Side-chain replacements in a nanobody directed at ribosomal protein uS15

The target is small ribosomal subunit protein uS15 from Coxiella burnetii.

Target sequence: MSLASAETAKIVKEYQLGKDDTGSPEVQVAILTAKIIKLTDHMKAHKHDHHSRRGLLRMVSQRRKLLNFLKRNDLQRYLKLIERLGLRS

Starting nanobody, numbered sequentially along the chain: EVQLVESGGGLVQPGGSLTLSCAASGFTFSTYNMAWYRQAPGKKRELVAYIFTSGLAIYMDSVKGRFTISRDNAKNSVYLQMNSLRAEDTAVYYCAKAPGIDLSGPPNYPDYWGQGTLVTVSS

Predicted complex (target, then binder):
């Protein structure tokens, strides 16, 4: 599943650290989270779509790597981000 | 205990509008993402719209531009404004508390649902 350019722009605006930030861990994780949510719902209806399932797993792994990086390097930003995205367990 | 109570469903003509409401209790509402799902007869329950704690909303393509999800943390409530309704929007609509997301995995299917409210769009 993909995000439209307008949806991506709203996510960037919401999570950017400054006016020109389009690539910080926060922005990247937010975009991935939106994509994961949409693709997860798609996969419930299309359980045999192995290509999409591999894509989902790649995005989950990528998000985990970014979150781990942020946690190691700036715990306060990490804690704020997981709160804003509802990523608590 | 988590409780979600939907209301606002009914019969409406194509092109019409409805506002669904969901009253939530039994958890710290402001710290959880929320969603609306729907289930048409003979179909699987599907995501309609998802709202983050921040108010950022995501819509599935079938409803984008016609539906608006919102939340009011002071009232522990989620809303779904449905405009330009079509026959294919006929379904039972469910409010859902999104699960906390395991940082090592994909989000799970919501584990808490309301009883649903029926929306019928017919000419």
């Amino acid at each position: 599943m993909s995000l439209a350019s307008a949806e991506t722009a709203k996510i960037v605006k919401e999570y950017q650290l400054g006016k020109d930030d389009t690539g910080s861990p926060e922005v990247q994780v937010a975009i991935l989270t939106a994509k994961i949510i949409k693709l997860t719902d798609h996969m419930k209806a299309h359980k045999h779509d192995h290509h999409s399932r591999r894509g989902l797993l790649r995005m989950v792994s990528q998000r985990r790597k970014l979150l781990n990086f942020l946690k190691r390097n700036d715990l306060q930003r990490y804690l704020k981000l997981i709160e804003r995205l509802g990523l608590r367990s | 205990e988590v409780q979600l109570v939907e209301s606002g469903g009914g019969l409406v003509q194509p092109g019409g509008s409805l506002t669904l409401s969901c009253a939530a209790s039994g958890f710290t509402f402001s710290t959880y993402n929320m969603a609306w799902y729907r289930q048409a007869p003979g179909k699987k329950r599907e995501l309609v719209a998802y709202i983050f704690t921040s108010g950022l909303a995501i819509y599935m393509d079938s409803v984008k531009g016609r539906f608006t999800i919102s939340r009011d943390n002071a009232k522990n409530s989620v809303y779904l404004q449905m405009n330009s309704l079509r026959a294919e929007d006929t379904a039972v609509y469910y409010c859902a508390k999104a699960p906390g997301i395991d940082l090592s995995g994909p989000p799970n299917y919501p584990d808490y649902w309301g009883q649903g409210t029926l929306v019928t769009v017919s000419s």

All structures and effects on binding described here are computed predictions, not measurements.

In step 1, the nanobody variant I58L/L103A shows essentially unchanged predicted binding, and the starting design remains the template, the best design so far. In CDR2, L58 keeps the contact with target A34 and exchanges target K38 for I37. In CDR3, A103 gives up packing against target L87 but forms a backbone hydrogen bond with target R88, so gains and losses may cancel.

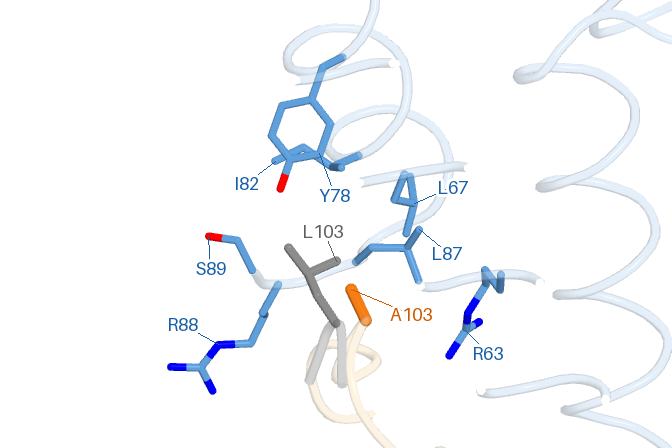
L103A near target L67, L87 and R88, with the old side chain gray, the new one orange and target residues blue. These views use one predicted model apiece and draw its polar contacts as dashes; the discussion ignores those that don't recur across predictions.

Step 2 pairs I58L with S104W, a change predicted to be neutral for binding, and neither replacement is kept. Binder S104 only grazes target V60 and R64, whereas the tryptophan lies against target R64, N68 and Y78. The added surface brings no net benefit, perhaps because binder D61 loses its salt bridge to target K38.

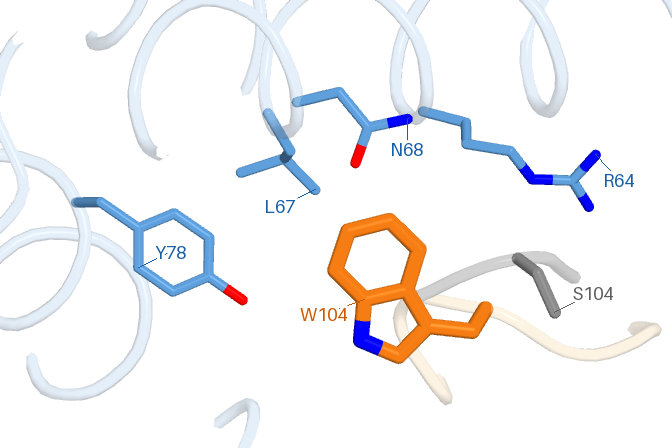
S104W with target R64, L67, N68 and Y78.

Step 3 sets S54H against the template, and its predicted binding is slightly superior. The CDR2 serine scarcely reaches the target. Histidine packs against target E14 and Y15 and hydrogen-bonds to both, as well as to the backbone of target R84. A longer polar side chain appears to bridge the gap, and S54H is carried forward.

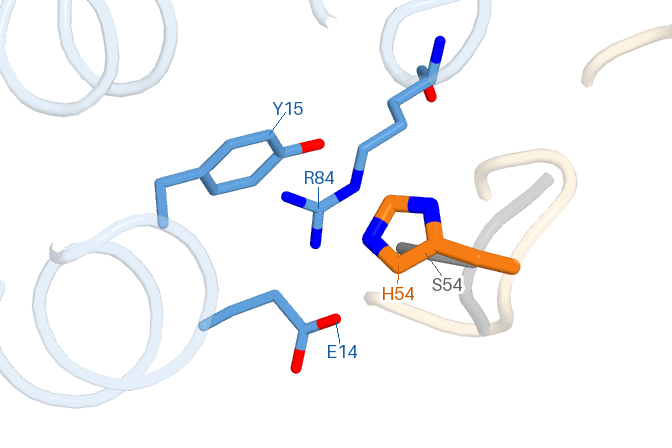
S54H with target E14, Y15 and R84.

In step 4, the H54G/L103V variant shows improved predicted binding and becomes the template. G54 gives up the histidine's contacts with target E14 and Y15 but bonds backbone to backbone with target R84. Where L103 rested on target L87, V103 meets target L67, L87, R88 and S89 and forms a main-chain hydrogen bond with R88. The shorter hydrophobic side chain may let CDR3 settle against the target's C-terminal tail, although the replacements are not tested separately.

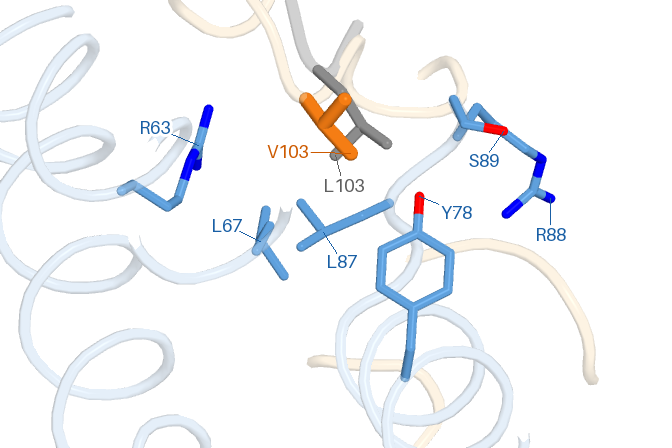
L103V with target L67, L87, R88 and S89.

The F52W/Y59D change in step 5 is predicted to hurt binding severely and is discarded. Binder F52 sits on target T33, I37 and L85. Tryptophan trades T33 for A34, and neighboring binder T53 and G54 lose hydrogen bonds to the backbone of target E83 and R84. D59 also brings a negative charge close to target E7. Displacement of CDR2 by the larger ring and charge repulsion are both plausible causes.

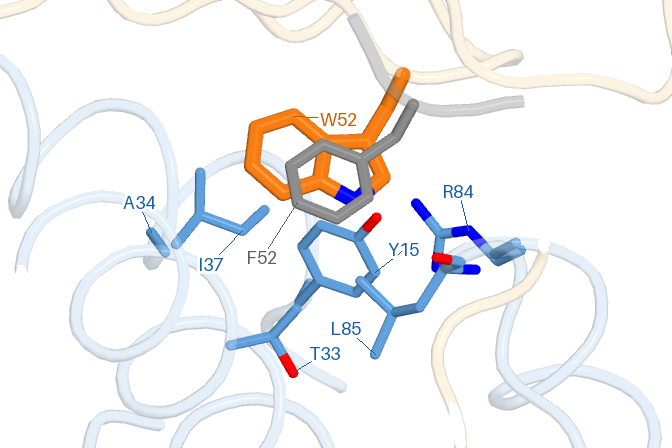
F52W with target T33, A34, I37 and L85.

Step 6 compares Y59W/G105D with the template and finds its predicted binding inferior, so the template stands. W59 retains the backbone hydrogen bond to target K38 and adds packing on target E7, but D105 lacks the glycine's backbone bond to target R63. The salt bridge from binder D61 to target K38 also disappears. These polar losses may outweigh the new packing.

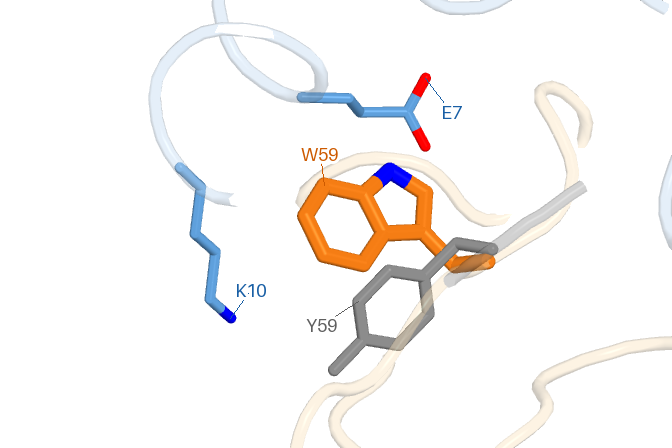
Y59W with target E7 and K10.

In step 7, the F52K/G55K variant shows greatly reduced predicted binding and is dropped. The nanobody can no longer be placed reliably on the target, so no new contacts can be assigned. Lysine is probably a poor substitute for F52 on the largely nonpolar patch of target T33, I37 and L85. Replacing G55, which only brushes target E14, may also strain the loop.

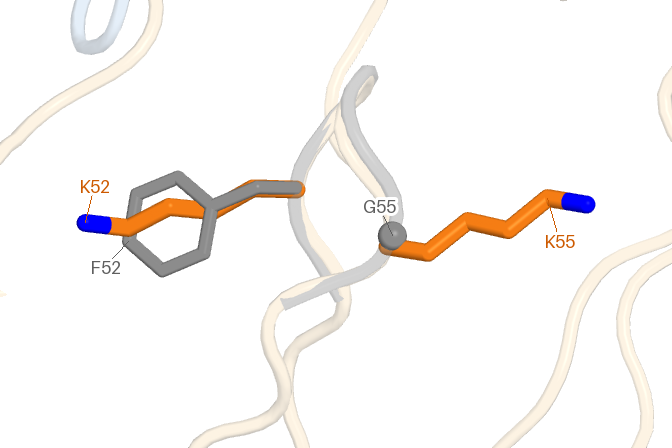
F52K and G55K, with the old binder laid onto the new pose.

The T31Q/F52Y change in step 8 sharply hurts modelled binding and is not kept. In CDR1, Q31 gains packing and a hydrogen bond with target R88, where T31 has no stable contact. Y52 preserves the phenylalanine's packing and bonds to the backbone of target A34, yet binder L56, I58 and Y59 lose contacts with target I11, I37 and K38, respectively. Accommodating the hydroxyl may shift CDR2, though an effect of Q31 cannot be excluded.

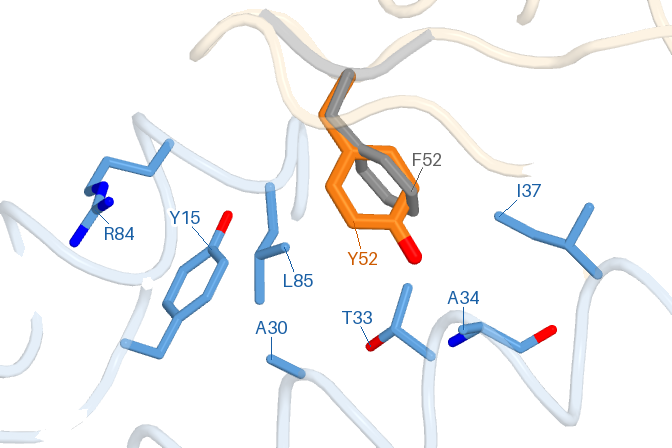
F52Y with target T33, A34, I37 and L85.

Step 9 sets T31S/G100P against the template, and its predicted binding is superior. Neither threonine nor serine at binder position 31 engages the target consistently. P100 packs against target R88, which the glycine hardly reaches, and proline may also stiffen CDR3 in a suitable shape. The contacts point to position 100 without isolating it, and both replacements are carried forward.

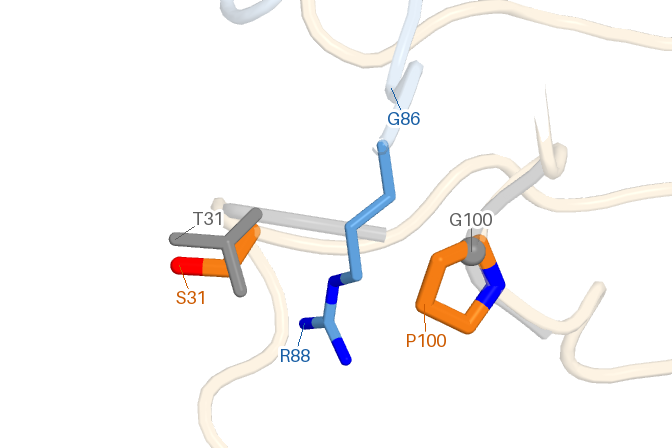
G100P and T31S with target G86 and R88.

In step 10, the Y59N/V103D variant shows about the same predicted binding, and the template is retained. N59 loses the backbone hydrogen bond to target K38, and of the valine's contacts D103 keeps only target L67. Adjacent binder D102, however, gains a salt bridge with target R88 and a backbone bond to target R63, which may compensate.

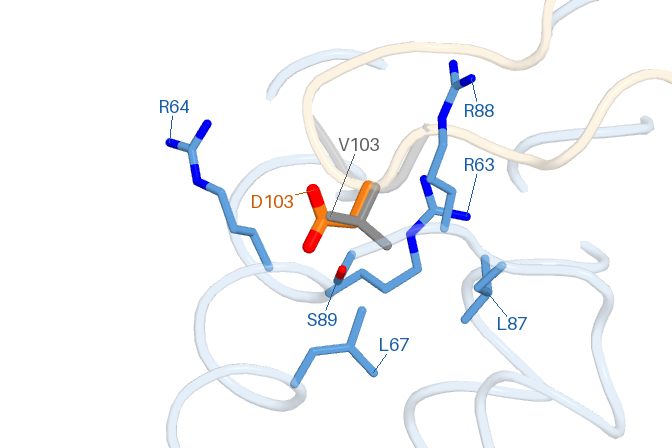
V103D with target R63, L67, L87 and R88.

The N33Y/T53Y change in step 11 is expected to hurt binding greatly and is rejected. In the template, binder N33 hydrogen-bonds to the backbone of target L85, and binder T53 to that of target E83 and R84. With the tyrosines, no dependable arrangement of the complex emerges. The short polar residues probably permit a close approach that one or both rings obstruct.

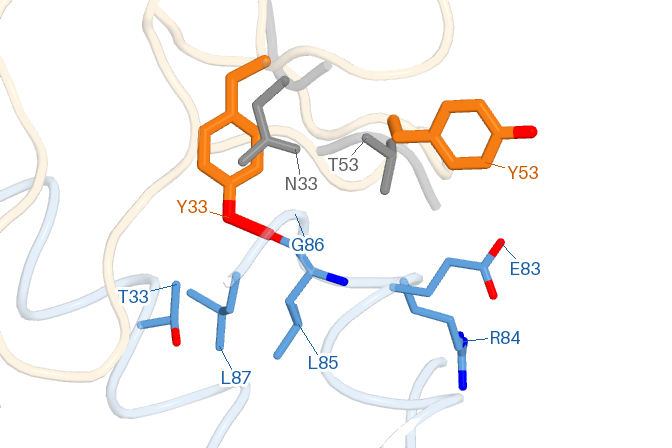
N33Y and T53Y with target E83, R84, L85 and G86.

Step 12 compares G54D/P106Y with the template and finds its predicted binding slightly superior. D54 exchanges the glycine's backbone bond to target R84 for a salt bridge with that residue and a hydrogen bond to target Y15. Y106 covers the hydrophobic target residues L56, L57 and V60, where proline makes only marginal contact. Either match could account for the small gain, and both replacements enter the template.

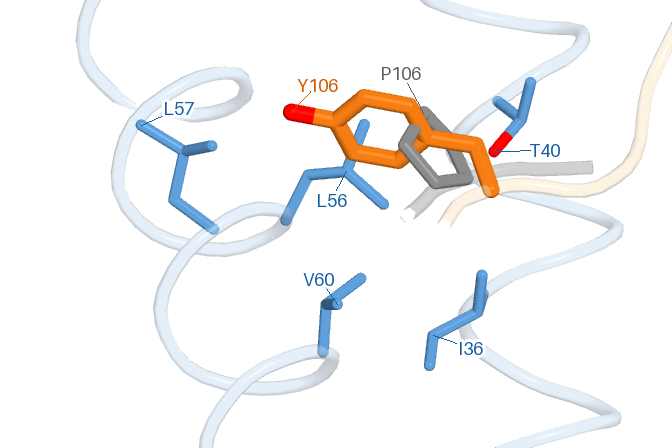
P106Y with target L56, L57 and V60.

In step 13, the I58L/P100V variant shows strongly reduced predicted binding and is set aside. L58 touches target A34 and I37 as isoleucine does, and V100 adds target L87 to the proline's contact with R88, so the local contacts do not explain the drop. Elsewhere in CDR3, D102 loses its bond to target R63 and P107 its packing on target I37. Because I58L appears in earlier neutral variants, a loop distortion by the beta-branched valine is the likelier, though unproven, cause.

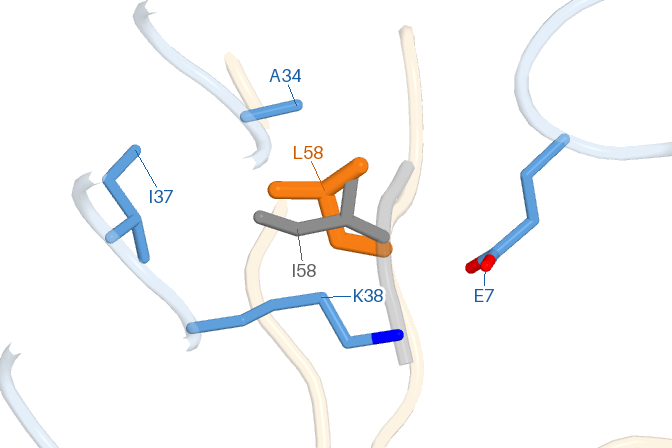
I58L with target E7, A34, I37 and K38.

The P100Y change in step 14 is neutral for predicted binding, and proline stays. Tyrosine maintains the packing on target R88 and extends it to target G86. Proline's rigidity therefore seems dispensable, and this position has room for a large ring.

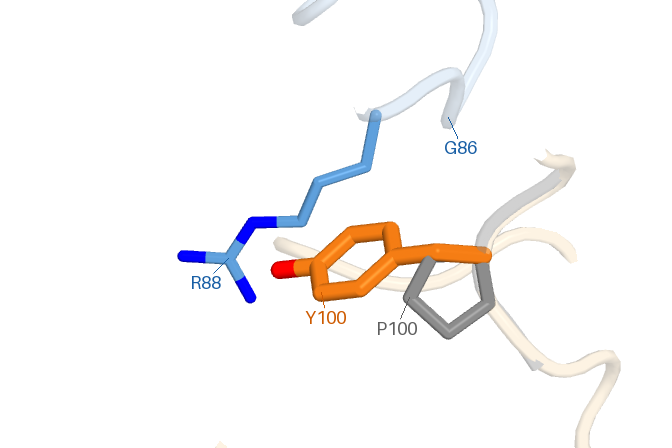
P100Y with target G86 and R88.

Step 15 sets S104Y against the template, and its predicted binding is slightly inferior, so serine is retained. Unlike the loosely engaged serine, Y104 packs on target R64, bonds to it through the backbone and hydrogen-bonds to target N68. These contacts do not account for the decline, but as in step 2, an aromatic residue here adds surface without apparent benefit.

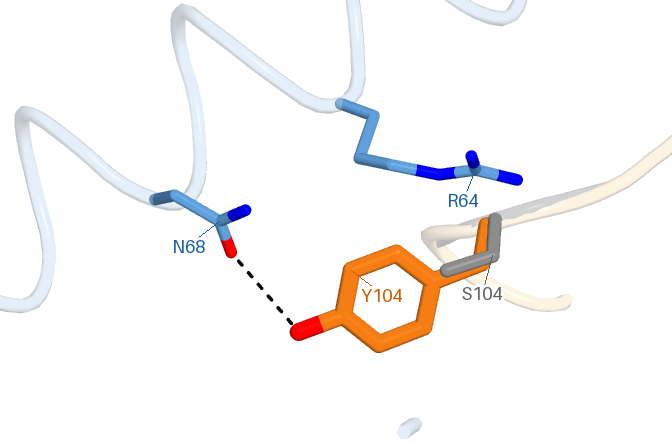
S104Y with target R64 and N68.

In step 16, the T53R/Y109H variant shows reduced predicted binding and is not adopted. R53 forms a salt bridge with target E83 but forfeits the threonine's hydrogen bonds to the backbone of target E83 and R84, and binder D54 now lies near the like charge of target E14. H109 largely loses the tyrosine's contact with target K44. The new ion pair apparently fails to offset these costs.

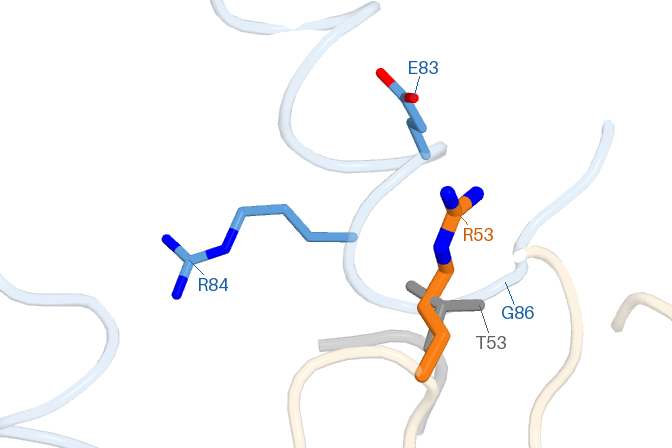
T53R with target E83, R84 and G86.

The F52Q/I101E change in step 17 severely hurts predicted binding and is discarded. The variant has no well-defined position on the target. In the template, binder F52 and I101 both contact target I37, and I101 also packs on target L87 and pairs with the backbone of target G86 and R88. Polar and charged side chains probably cannot sustain this hydrophobic cluster, though the share of each is unknown.

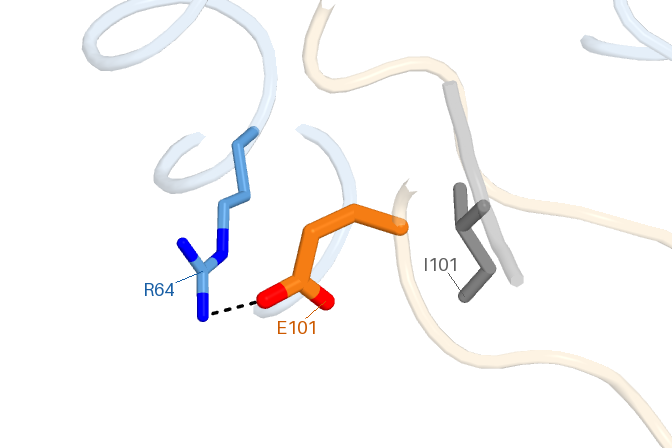
I101E with target R64, the old binder laid onto the new pose.

Step 18 compares N33S/Y50A with the template and finds its predicted binding far inferior, leaving the template unchanged. S33 lacks the asparagine's hydrogen bond to the backbone of target L85, and A50 no longer reaches target I37. Binder L56, I58 and Y59 lose contacts too, suggesting that the shorter side chains loosen the fit along CDR2.

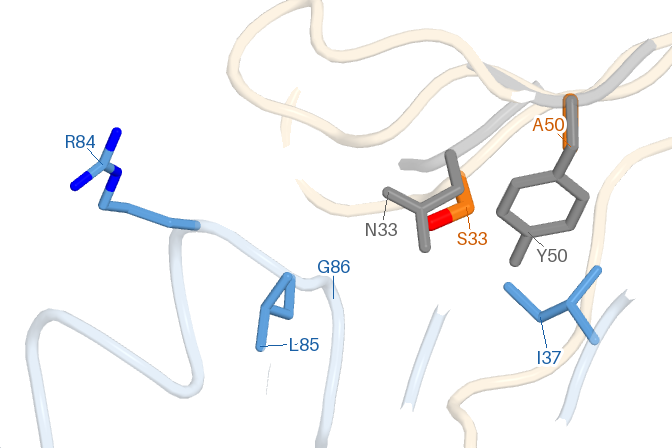
N33S and Y50A with target I37, R84, L85 and G86.

The best design overall is the template from step 12. It differs from the start by T31S, S54D, G100P, L103V and P106Y, and its predicted binding is far better, with a confidently modelled interface.

Final sequence: EVQLVESGGGLVQPGGSLTLSCAASGFTFSSYNMAWYRQAPGKKRELVAYIFTDGLAIYMDSVKGRFTISRDNAKNSVYLQMNSLRAEDTAVYYCAKAPPIDVSGYPNYPDYWGQGTLVTVSS

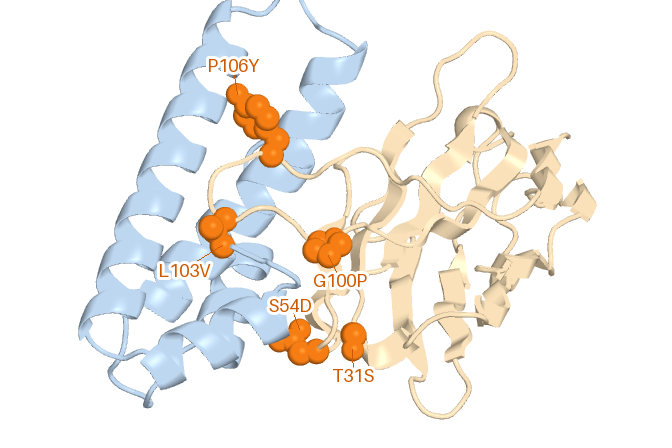
The final complex, with the target pale blue, the binder pale orange and side chains that differ from the start as orange spheres.

The predictions favor a binder that covers target I37 and nearby T33, A34, L85 and L87 with aromatic and aliphatic side chains, here Y50, F52, I58, I101 and P107. They also favor hydrogen bonds to the target backbone between E83 and R88, supplied by the short polar binder residues N33 and T53 and by the main chain of I101 and V103. Around this core, the better variants carry histidine or aspartate at binder position 54 to reach target Y15 and R84, though glycine is also accepted. They place proline at 100 against target R88, where tyrosine does about as well, compact valine at 103 beside the target's tail, and tyrosine at 106 over target L56, L57 and V60. Most of these preferences are inferred from paired replacements.

The predictions disfavor every tested variant that replaces binder F52, whether with a larger aromatic, a polar or a charged residue. Subject to the same caution about pairs, they argue against bulky residues at binder positions 33 and 53, shortening 33 and 50 together, valine at 100, and aspartate at 59 or 105. Aromatic residues at 104 offer no predicted advantage despite their extra contacts, so preserving the hydrophobic core and its neighboring backbone bonds appears to matter more than enlarging the interface.